Mutating an antibody Fv against an HPr domain-containing protein

An isoleucine near the target's N-terminus lies on a strand, with both antibody chains resting against it. The target is an HPr domain-containing protein from Fictibacillus, and the sequence may be just one domain of it. Every structure and binding change here comes from computation, not experiment.

Target: MKNISSRSYSANGKITAAKAMSILKTAHKYKNKVFISREGMTLPAQQLASLVSFFLTLKEGESFLVIAEGRDADAFLDHLHHQFQ

Starting Fv: VH: QVQLQESGPGLVKPSETLSLTCTVSGGSISSSNYNWGWIRQPPGKGLEWIGSISYSGSTYYNPSLKSRVTISVDTSKNQFSLKMNSMTAADTAVYYCARIQVHPSLYSDRPHLSPIQYWGQGTLVTVSS VL: QSALTQPPSVSGAPGQRVAISCTGSSANIGKGSHVHWYQQLPRTAPKLLIYGNTIRPSGVPDRFSGSQSGTSASLVITGLQPEDEADYFCQSYDDSLDAIVFGTGTKVTVL

Backbone model:
């Protein structure tokens, strides 16, 4: 059974397509299934277009949840935390 | 792989204190990503959350049990514990320890609960005179 | 107090579809709290079956699916198998109780 972990992040500052691509590549490197959730609605973060669309619709300071399922879920979320400070 | 194992007496006399310990292996209890908690199930009945504790000692208790429950953590032993005072026959149940994460305001304007993925095998505690 | 209500039992023949409701309130599911589902086989600890309303953990068969709408959630088992005979519990967080809450539990019987 693969580890399931989550962490909250805030949309402080601008999220670019390049940052969305970096998140996607990082998720693949850690071999995690990644989901993004806002206001109880959850979608898989598997395609760049979906990830970019999600971030473009976030309001400044809005919180969102990243859920990771995989062997290295905690390490992925810790790494991602530094990207969204 | 994270594993949890309950230990403690299976029999408690009425009015006495239950004391259980959960040993965590295959992972660190000191992670800020998780809380650690206790859940019970009376025979043939449903599940009741008792409470949770963070690695730093912050506690969260079921309001219906709060007056008689104390949960503690010992990070040096990778363990956490449950004490429940004034036991009665109604407290007879299987007691599970679990890895739990509940911080209603941490993730959004709305409450979130991470799934409870890792459970101990459970230990039956019988309250009998 | 139970904030989440489930039917006490449901049954079906092998290959059939069964659905288990989890009825909550505006203080829990209706406030956007995720619903998780657990399968409990006899004399074993609960096992995570569905998380985040709809997500199957790796290794859970795709005949299990979850959904959420309004103040309620549902677990559906299609292609019912004999090994699916178990107790099933939903779980959420209740804002007014400030507590983790579990559903009342549903026994699934395979006929």
């Amino acid at each position: 059974m693969k580890n399931i972990s989550s962490r909250s992040y805030s949309a402080n500052g601008k999220i670019t397509a390049a940052k969305a691509m970096s998140i996607l590549k990082t998720a693949h490197k850690y071999k995690n299934k990644v989901f993004i959730s806002r206001e109880g609605m959850t979608l898989p973060a598997q395609q760049l277009a979906s990830l970019v669309s999600f971030f473009l619709t976030l309001k400044e300071g809005e919180s969102f949840l990243v859920i990771a399922e995989g062997r290295d879920a905690d390490a992925f979320l810790d790494h991602l935390h530094h990207q969204f400070q | 792989q994270v594993q949890l194992q309950e230990s403690g007496p299976g029999l408690v006399k009425p009015s006495e204190t239950l004391s259980l310990t959960c040993t965590v292996s295959g992972g660190s209890i000191s992670s800020s990503n998780y809380n650690w908690g206790w859940i019970r199930q009376p025979p043939g009945k449903g599940l009741e959350w008792i409470g949770s504790i963070s690695y730093s000692g912050s506690t969260y208790y079921n309001p219906s049990l709060k007056s008689r429950v104390t949960i503690s953590v010992d990070t040096s032993k990778n363990q956490f514990s449950l004490k429940m005072n004034s036991m009665t026959a109604a407290d007879t149940a299987v007691y599970y320890c679990a890895r739990i994460q509940v911080h209603p305001s941490l993730y959004s304007d709305r409450p979130h609960l991470s799934p409870i993925q890792y459970w101990g095998q459970g230990t039956l505690v019988t309250v009998s005179s | 107090q139970s904030a989440l209500t489930q039917p006490p039992s449901v049954s079906g023949a092998p290959g059939q579809r069964v659905a288990i409701s989890c009825t909550g309130s505006s203080a829990n599911i209706g406030k956007g709290s995720h619903v998780h589902w657990y399968q409990q086989l006899p004399r074993t600890a609960p096992k995570l079956l569905i998380y985040g309303n709809t997500i199957r953990p790796s290794g859970v068969p795709d005949r299990f699916s979850g959904s959420q709408s309004g103040t309620s959630a549902s677990l559906v088992i299609t292609g019912l198998q004999p090994e699916d005979e178990a107790d099933y519990f939903c779980q959420s967080y209740d804002d007014s109780l400030d507590a983790i809450v579990f559903g009342t539990g549903t026994k699934v019987t395979v006929l």

Numbering runs sequentially along each chain, with no antibody scheme. Antibody residues are marked VH or VL; unmarked residues belong to the target. Each mutant is built on, and compared with, the best design so far, called the incumbent.

Q: VH N33 hydrogen-bonds to R7 and D74, VH S108 grazes S8 and S63, and VH Q117 lies against M1, N3 and I4, bonding to the K2 and I4 backbone. What do VH N33→L, VH S108→L and VH Q117→S do?

A: Predicted affinity falls sharply, and the complex cannot be modelled with confidence. Leucine cannot make the asparagine's hydrogen bonds and serine lacks glutamine's reach, so either loss may matter.

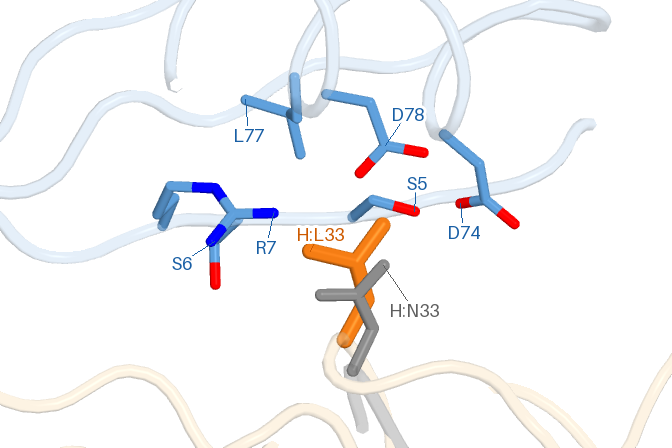
VH N33→L near R7 and D74, with the old side chain gray, the new one orange and target residues blue. In every panel, a dashed line is a polar contact in that particular model; the text follows the consensus of the predictions, so the two can differ.

Q: VH Q101 brushes S6, and VH P115 rests on I4. How do VH Q101→L and VH P115→F fare?

A: Predicted binding is about the same, and the incumbent stays. The pose shifts, with VH L101 against I4 and S5 and VH F115 still on I4. New packing by VH L113 on L65 and I67 may offset lost hydrogen bonds to S6 and E69.

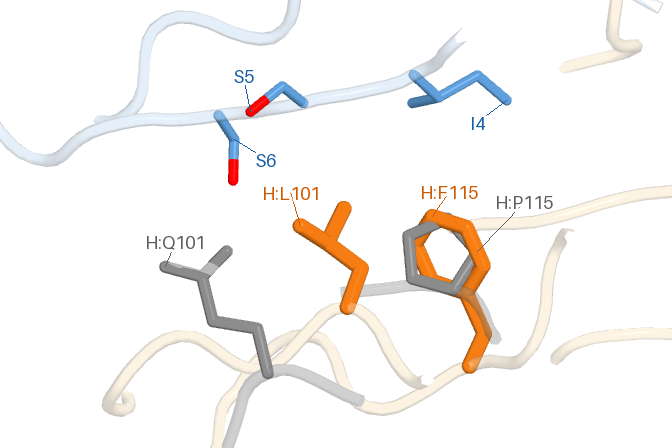
VH Q101→L and VH P115→F beside I4, S5 and S6.

Q: VH Y34 hydrogen-bonds to N3, S5 and D74, VH Y107 grazes S8, and VL S58 bonds to E69 through side chain and backbone. What follows from VH Y34→L, VH Y107→H and VL S58→R?

A: Predicted binding is weaker. Neither new VH residue holds a steady contact. VL R58 keeps only the backbone bond to E69 and lies against the likewise positive K2. Lost hydrogen bonds and repulsion are both plausible causes.

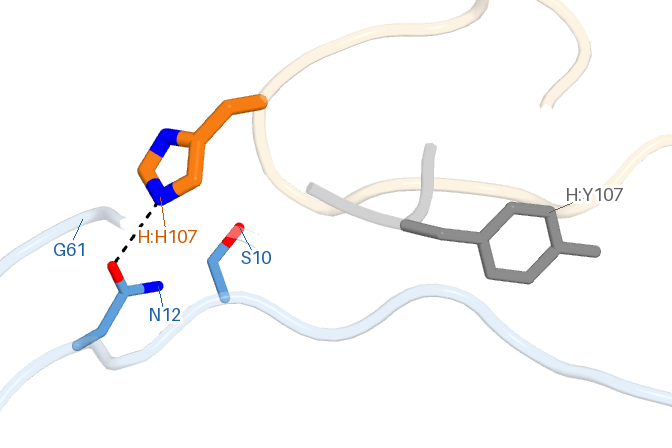
VH Y107→H near S10 and N12, with the old binder laid onto the new pose.

Q: VH N33 bonds to R7 and D74, and VH R110 has no lasting contact. Framework residue VL Y51 sits on I4 and I67 and hydrogen-bonds to E69. What about VH N33→D, VH R110→D and VL Y51→F?

A: Predicted affinity falls. VH D33 forms a salt bridge with R7 but sits near the negative D74, which may cancel the benefit. VL F51 keeps the packing but has no hydroxyl for E69.

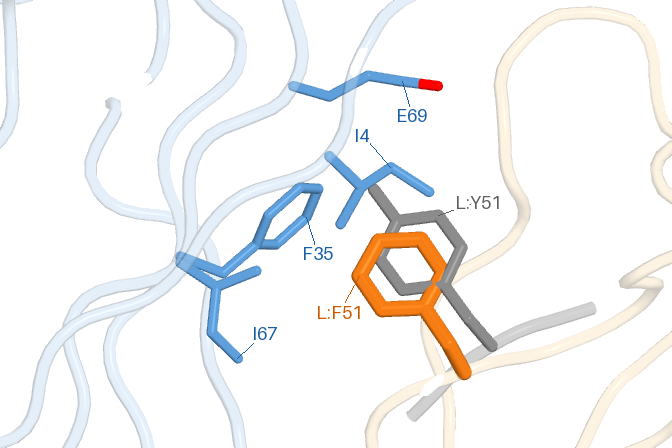
VL Y51→F among I4, I67 and E69.

Q: VH Y118 leans on M1, while VL Y51 spans I4, I67 and E69. What happens with VH Y118→F and VL Y51→N?

A: The pair is predicted to weaken binding greatly, and no reliable pose emerges. Phenylalanine keeps its ring, so suspicion falls on the small, polar asparagine, a poor cover for isoleucines.

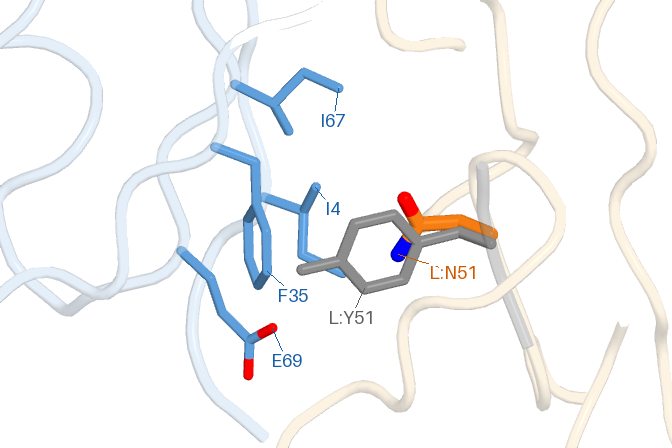
VL Y51→N near I4, I67 and E69, overlaid on the incumbent's pose.

Q: VH H112 touches L65, VH Q117 bonds to the K2 and I4 backbone, and VL I55 covers F35 and T42. What comes of VH H112→A, VH Q117→I and VL I55→V?

A: Predicted binding weakens. VH A112 still reaches L65, but VL V55 touches only F35. VH I117 lies on N3 and I4 without bonding to the backbone, suggesting that packing cannot replace the glutamine's amide.

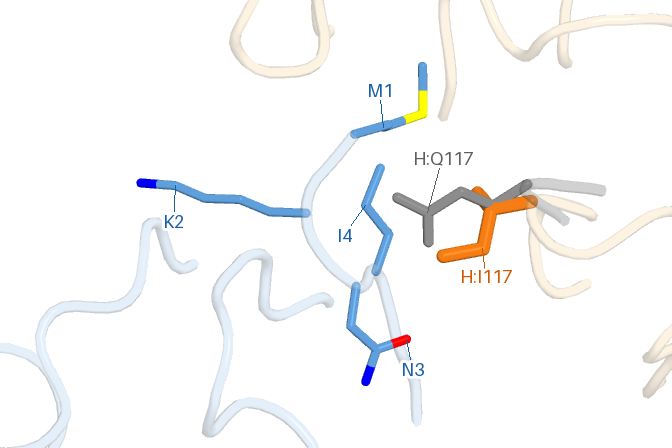
VH Q117→I alongside M1, K2, N3 and I4.

Q: VH Y34 bonds to N3, S5 and D74, VL H34 bonds to S37 and touches L65, and VL Y51 meets I4, I67 and E69. How do VH Y34→F, VL H34→R and VL Y51→H compare?

A: Predicted affinity drops steeply, leaving the pose uncertain. Both tyrosine hydroxyls are gone and a longer, charged residue replaces VL H34; any of these could contribute.

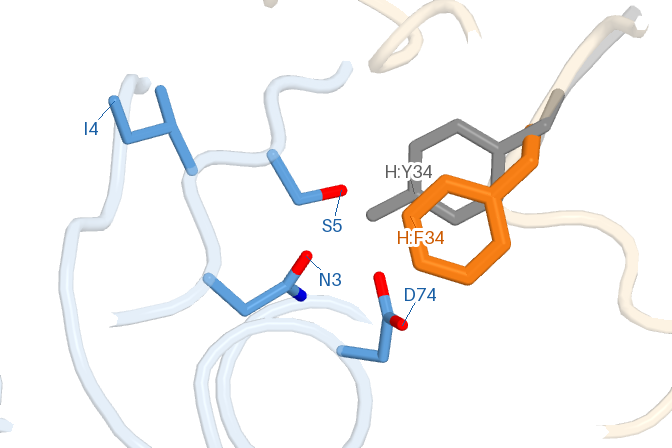
VH Y34→F near N3, S5 and D74, overlaid on the incumbent's pose.

Q: VH Y107 skims S8, while VH P115 and VL Y51 both rest on I4. What do VH Y107→Q, VH P115→V and VL Y51→K bring?

A: Predicted binding is far weaker, with no trustworthy pose. Lysine might pair with E69, but it probably covers I4 and I67 less well than a ring.

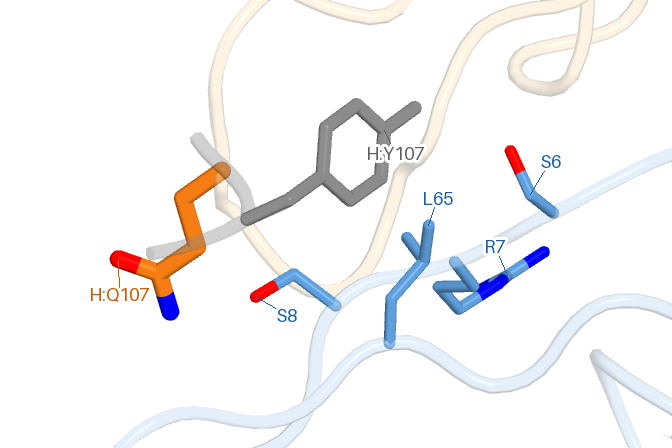
VH Y107→Q near R7 and S8, overlaid on the incumbent's pose.

Q: VH R99 hydrogen-bonds to N3 and the I4 backbone, VH Y107 grazes S8, and VL Y51 meets I4, I67 and E69. What about VH R99→S, VH Y107→D and VL Y51→V?

A: These are predicted to weaken binding. VH S99 has no steady contact, VH D107 only brushes N12, and VL V51 retains just I4. The shorter side chains seem unable to reach the old partners.

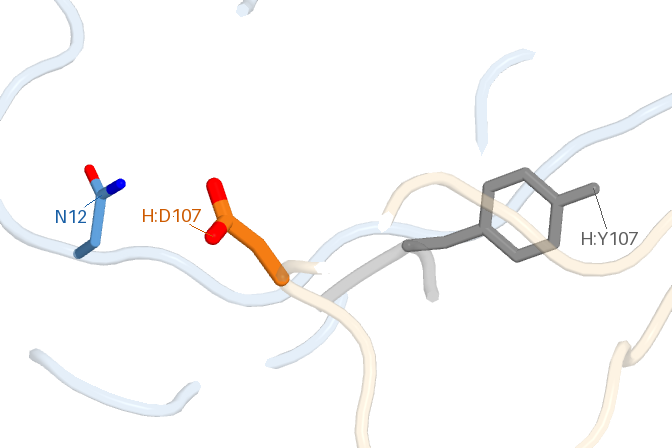
VH Y107→D near N12, with the old binder laid onto the new pose.

Q: VH R110 makes no steady contact, and VL R56 only grazes K33 and E69. What do VH R110→Y and VL R56→S do?

A: Predicted affinity falls a long way, and the pose is in doubt. Such faint contacts do not explain the result.

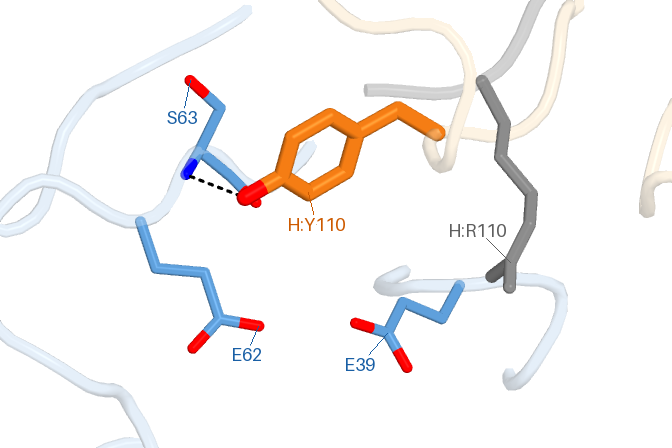
VH R110→Y near E39, E62 and S63.

Q: VH Y118 rests on M1, and VL Y51 and VL S58 both hydrogen-bond to E69. How do VH Y118→F, VL Y51→D and VL S58→A fare?

A: Predicted binding is much weaker, with no dependable model of the complex. Both hydroxyls serving E69 disappear, and the aspartate would probably repel it.

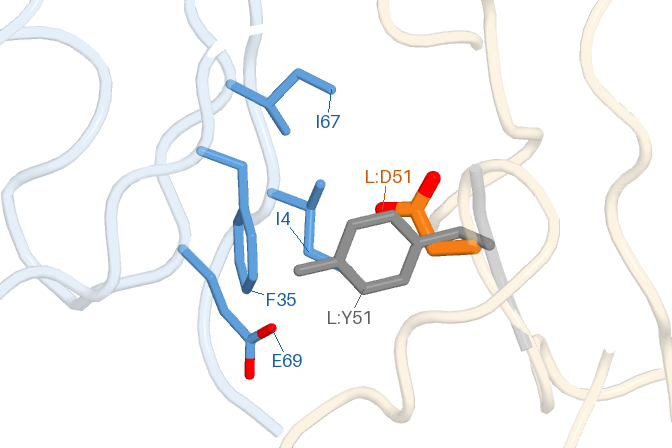
VL Y51→D near I4, I67 and E69, overlaid on the incumbent's pose.

Q: VH R99 bonds to N3 and the I4 backbone, VH S114 to S6, and VL H34 to S37. What follows from VH R99→L, VH S114→Y and VL H34→T?

A: Predicted affinity falls. None of the new residues holds a steady contact, and VH Y34 loses its bond to S5, though VH H103 gains one to R7. These polar sites appear to need the right reach as well as bonding groups.

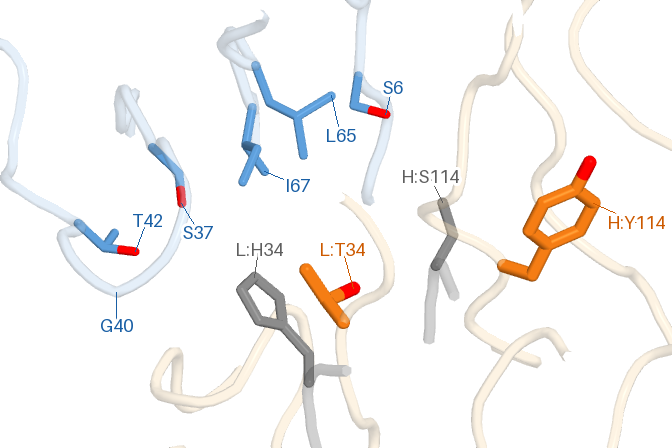
VL H34→T and VH S114→Y near S6, S37 and L65.

Q: VH Y34 bonds to N3, S5 and D74, VH Q101 brushes S6, and VL Y51 meets I4, I67 and E69. What happens with VH Y34→I, VH Q101→R and VL Y51→S?

A: A large fall in affinity is predicted, and the Fv cannot be placed reliably. Losing both tyrosines plausibly strips away packing and hydrogen bonds together.

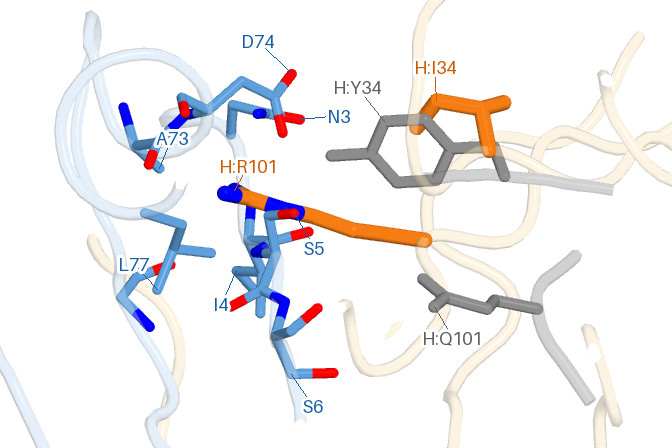
VH Y34→I and VH Q101→R near N3, S5 and D74, overlaid on the incumbent's pose.

Q: VH Q117 bonds to the K2 and I4 backbone, VL Y51 meets I4, I67 and E69, and VL G52 skims T42. What comes of VH Q117→E, VL Y51→R and VL G52→L?

A: The mutant is predicted to bind far more weakly, in an uncertain pose. Glutamate cannot donate hydrogen bonds as glutamine does, arginine brings charge to the isoleucines, and leucine may crowd the glycine's space.

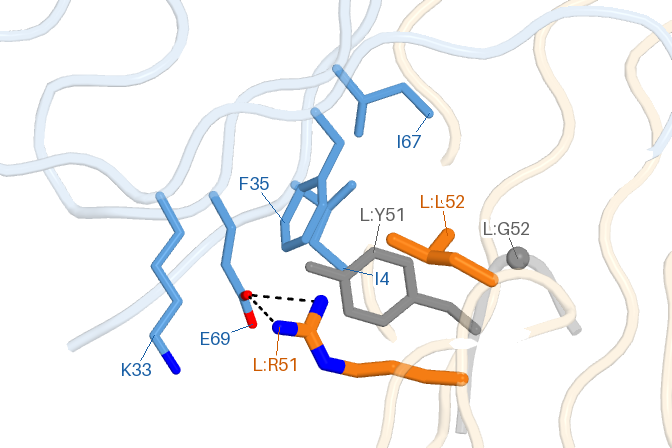
VL Y51→R and VL G52→L near I4, F35 and E69.

Q: VH N33 bonds to R7 and D74, while VH H103 and VH I116 have no lasting contact. What do VH N33→Y, VH H103→S and VH I116→L do?

A: Predicted affinity rises, and this mutant becomes the incumbent. VH Y33 both hydrogen-bonds to and lies against R7 and D78. VH S103 bonds to S6 and nestles against R7, while VH L116 makes no steady contact. The added contacts around R7 may outweigh lost bonds from VH Y34 to S5 and VH R99 to I4, though no mutation is tested alone.

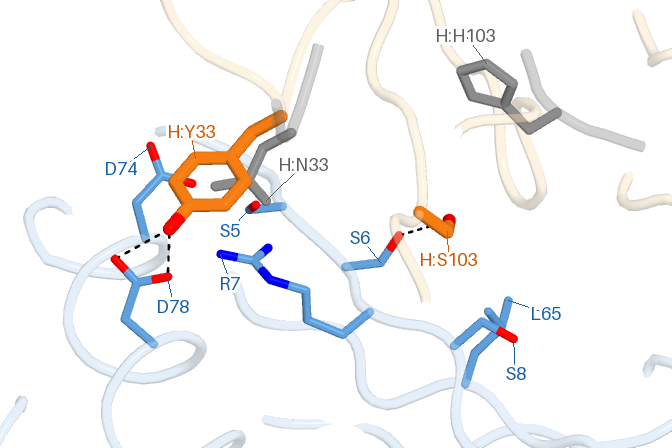
VH N33→Y and VH H103→S beside S6, R7 and D78.

Q: VH Y34 now bonds to N3 and D74, and VH P104 rests on R7 and pairs backbones with S8. VL Y51 touches I4 and bonds to E69. What about VH Y34→W, VH P104→M and VL Y51→F?

A: Predicted binding is weaker. VH W34 merely rests on S5, VH M104 has no steady contact, and VL F51 covers I4 and I67 without bonding to E69. Rings alone seem insufficient, and the proline may have held CDR-H3 in shape.

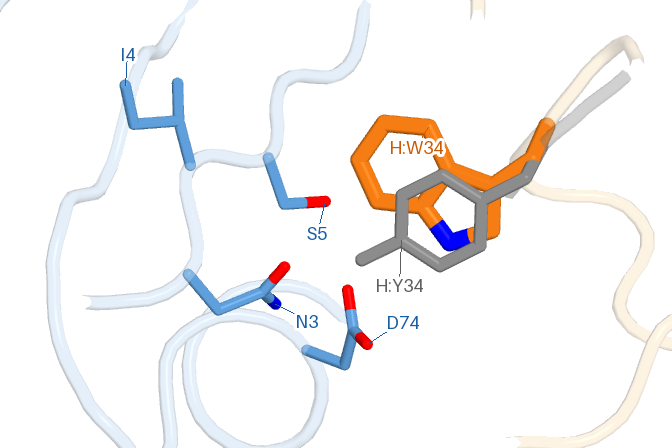
VH Y34→W near N3, S5 and D74.

Q: VH L106 grazes Q85, and VL P57 now only skims E69. How do VH L106→E and VL P57→R fare?

A: The pair is predicted to strengthen binding and is carried forward. VH E106 brushes H81 and Q85, and VL R57 brushes M1, I4 and E69. Elsewhere, VH Y33 gains L77, and VH Y34 recovers its bond to S5 and its packing on D74. Charge attraction or a better-seated CDR-H1 may help, but the mutated residues' light contacts do not settle the cause.

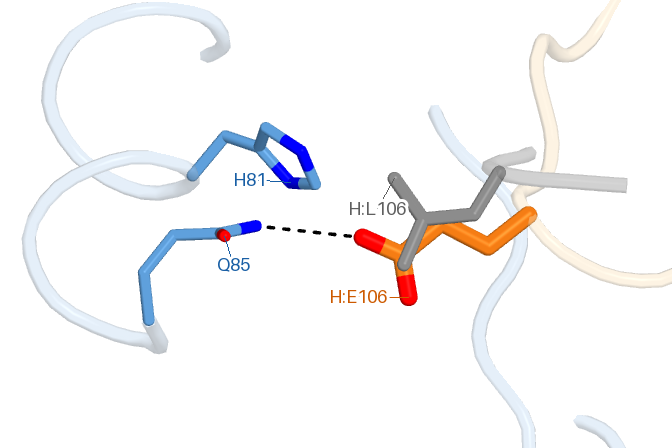
VH L106→E near H81 and Q85.

This mutant is the best overall, carrying VH N33→Y, VH H103→S, VH L106→E, VH I116→L and VL P57→R. Its predicted binding is far stronger than the starting Fv's, and its interface is modelled confidently.

Final Fv: VH: QVQLQESGPGLVKPSETLSLTCTVSGGSISSSYYNWGWIRQPPGKGLEWIGSISYSGSTYYNPSLKSRVTISVDTSKNQFSLKMNSMTAADTAVYYCARIQVSPSEYSDRPHLSPLQYWGQGTLVTVSS VL: QSALTQPPSVSGAPGQRVAISCTGSSANIGKGSHVHWYQQLPRTAPKLLIYGNTIRRSGVPDRFSGSQSGTSASLVITGLQPEDEADYFCQSYDDSLDAIVFGTGTKVTVL

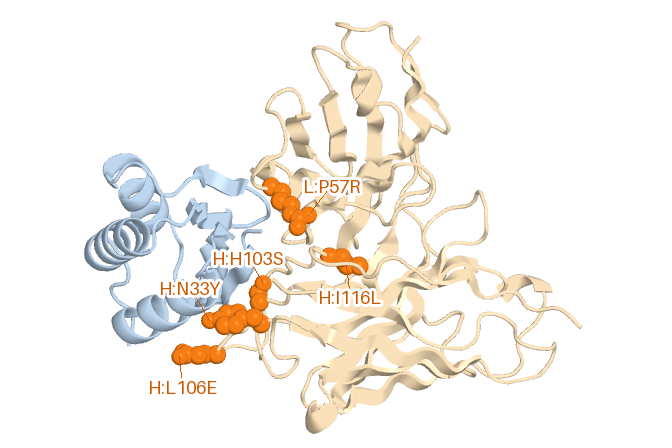
The final complex, with the target pale blue, the binder pale orange and side chains that differ from the start as orange spheres.

The predictions favor side chains that pack and hydrogen-bond at once, although the mutations come in groups and individual credit is an inference. Tyrosine suits VH 33, against R7, L77 and D78; VH 34, against N3, S5 and D74; and VL 51, against I4 and E69. Every mutant replacing either of the last two has weaker predicted binding.

Along the target's first strand, the predictions favor arginine at VH 99 for N3, glutamine at VH 117 for the K2 and I4 backbone, and a small serine and a proline at VH 103 and 104 for S6 through S8. Across the sheet, they favor histidine at VL 34 for S37, isoleucine at VL 55 for F35, T42 and I67, and serine at VL 58 for E69. Glutamate at VH 106 and arginine at VL 57 suit the rim as a pair. The models argue against like charges beside D74, E69 or K2, a polar or charged replacement for the VL 51 ring, and purely hydrophobic side chains where the target offers hydrogen bonds.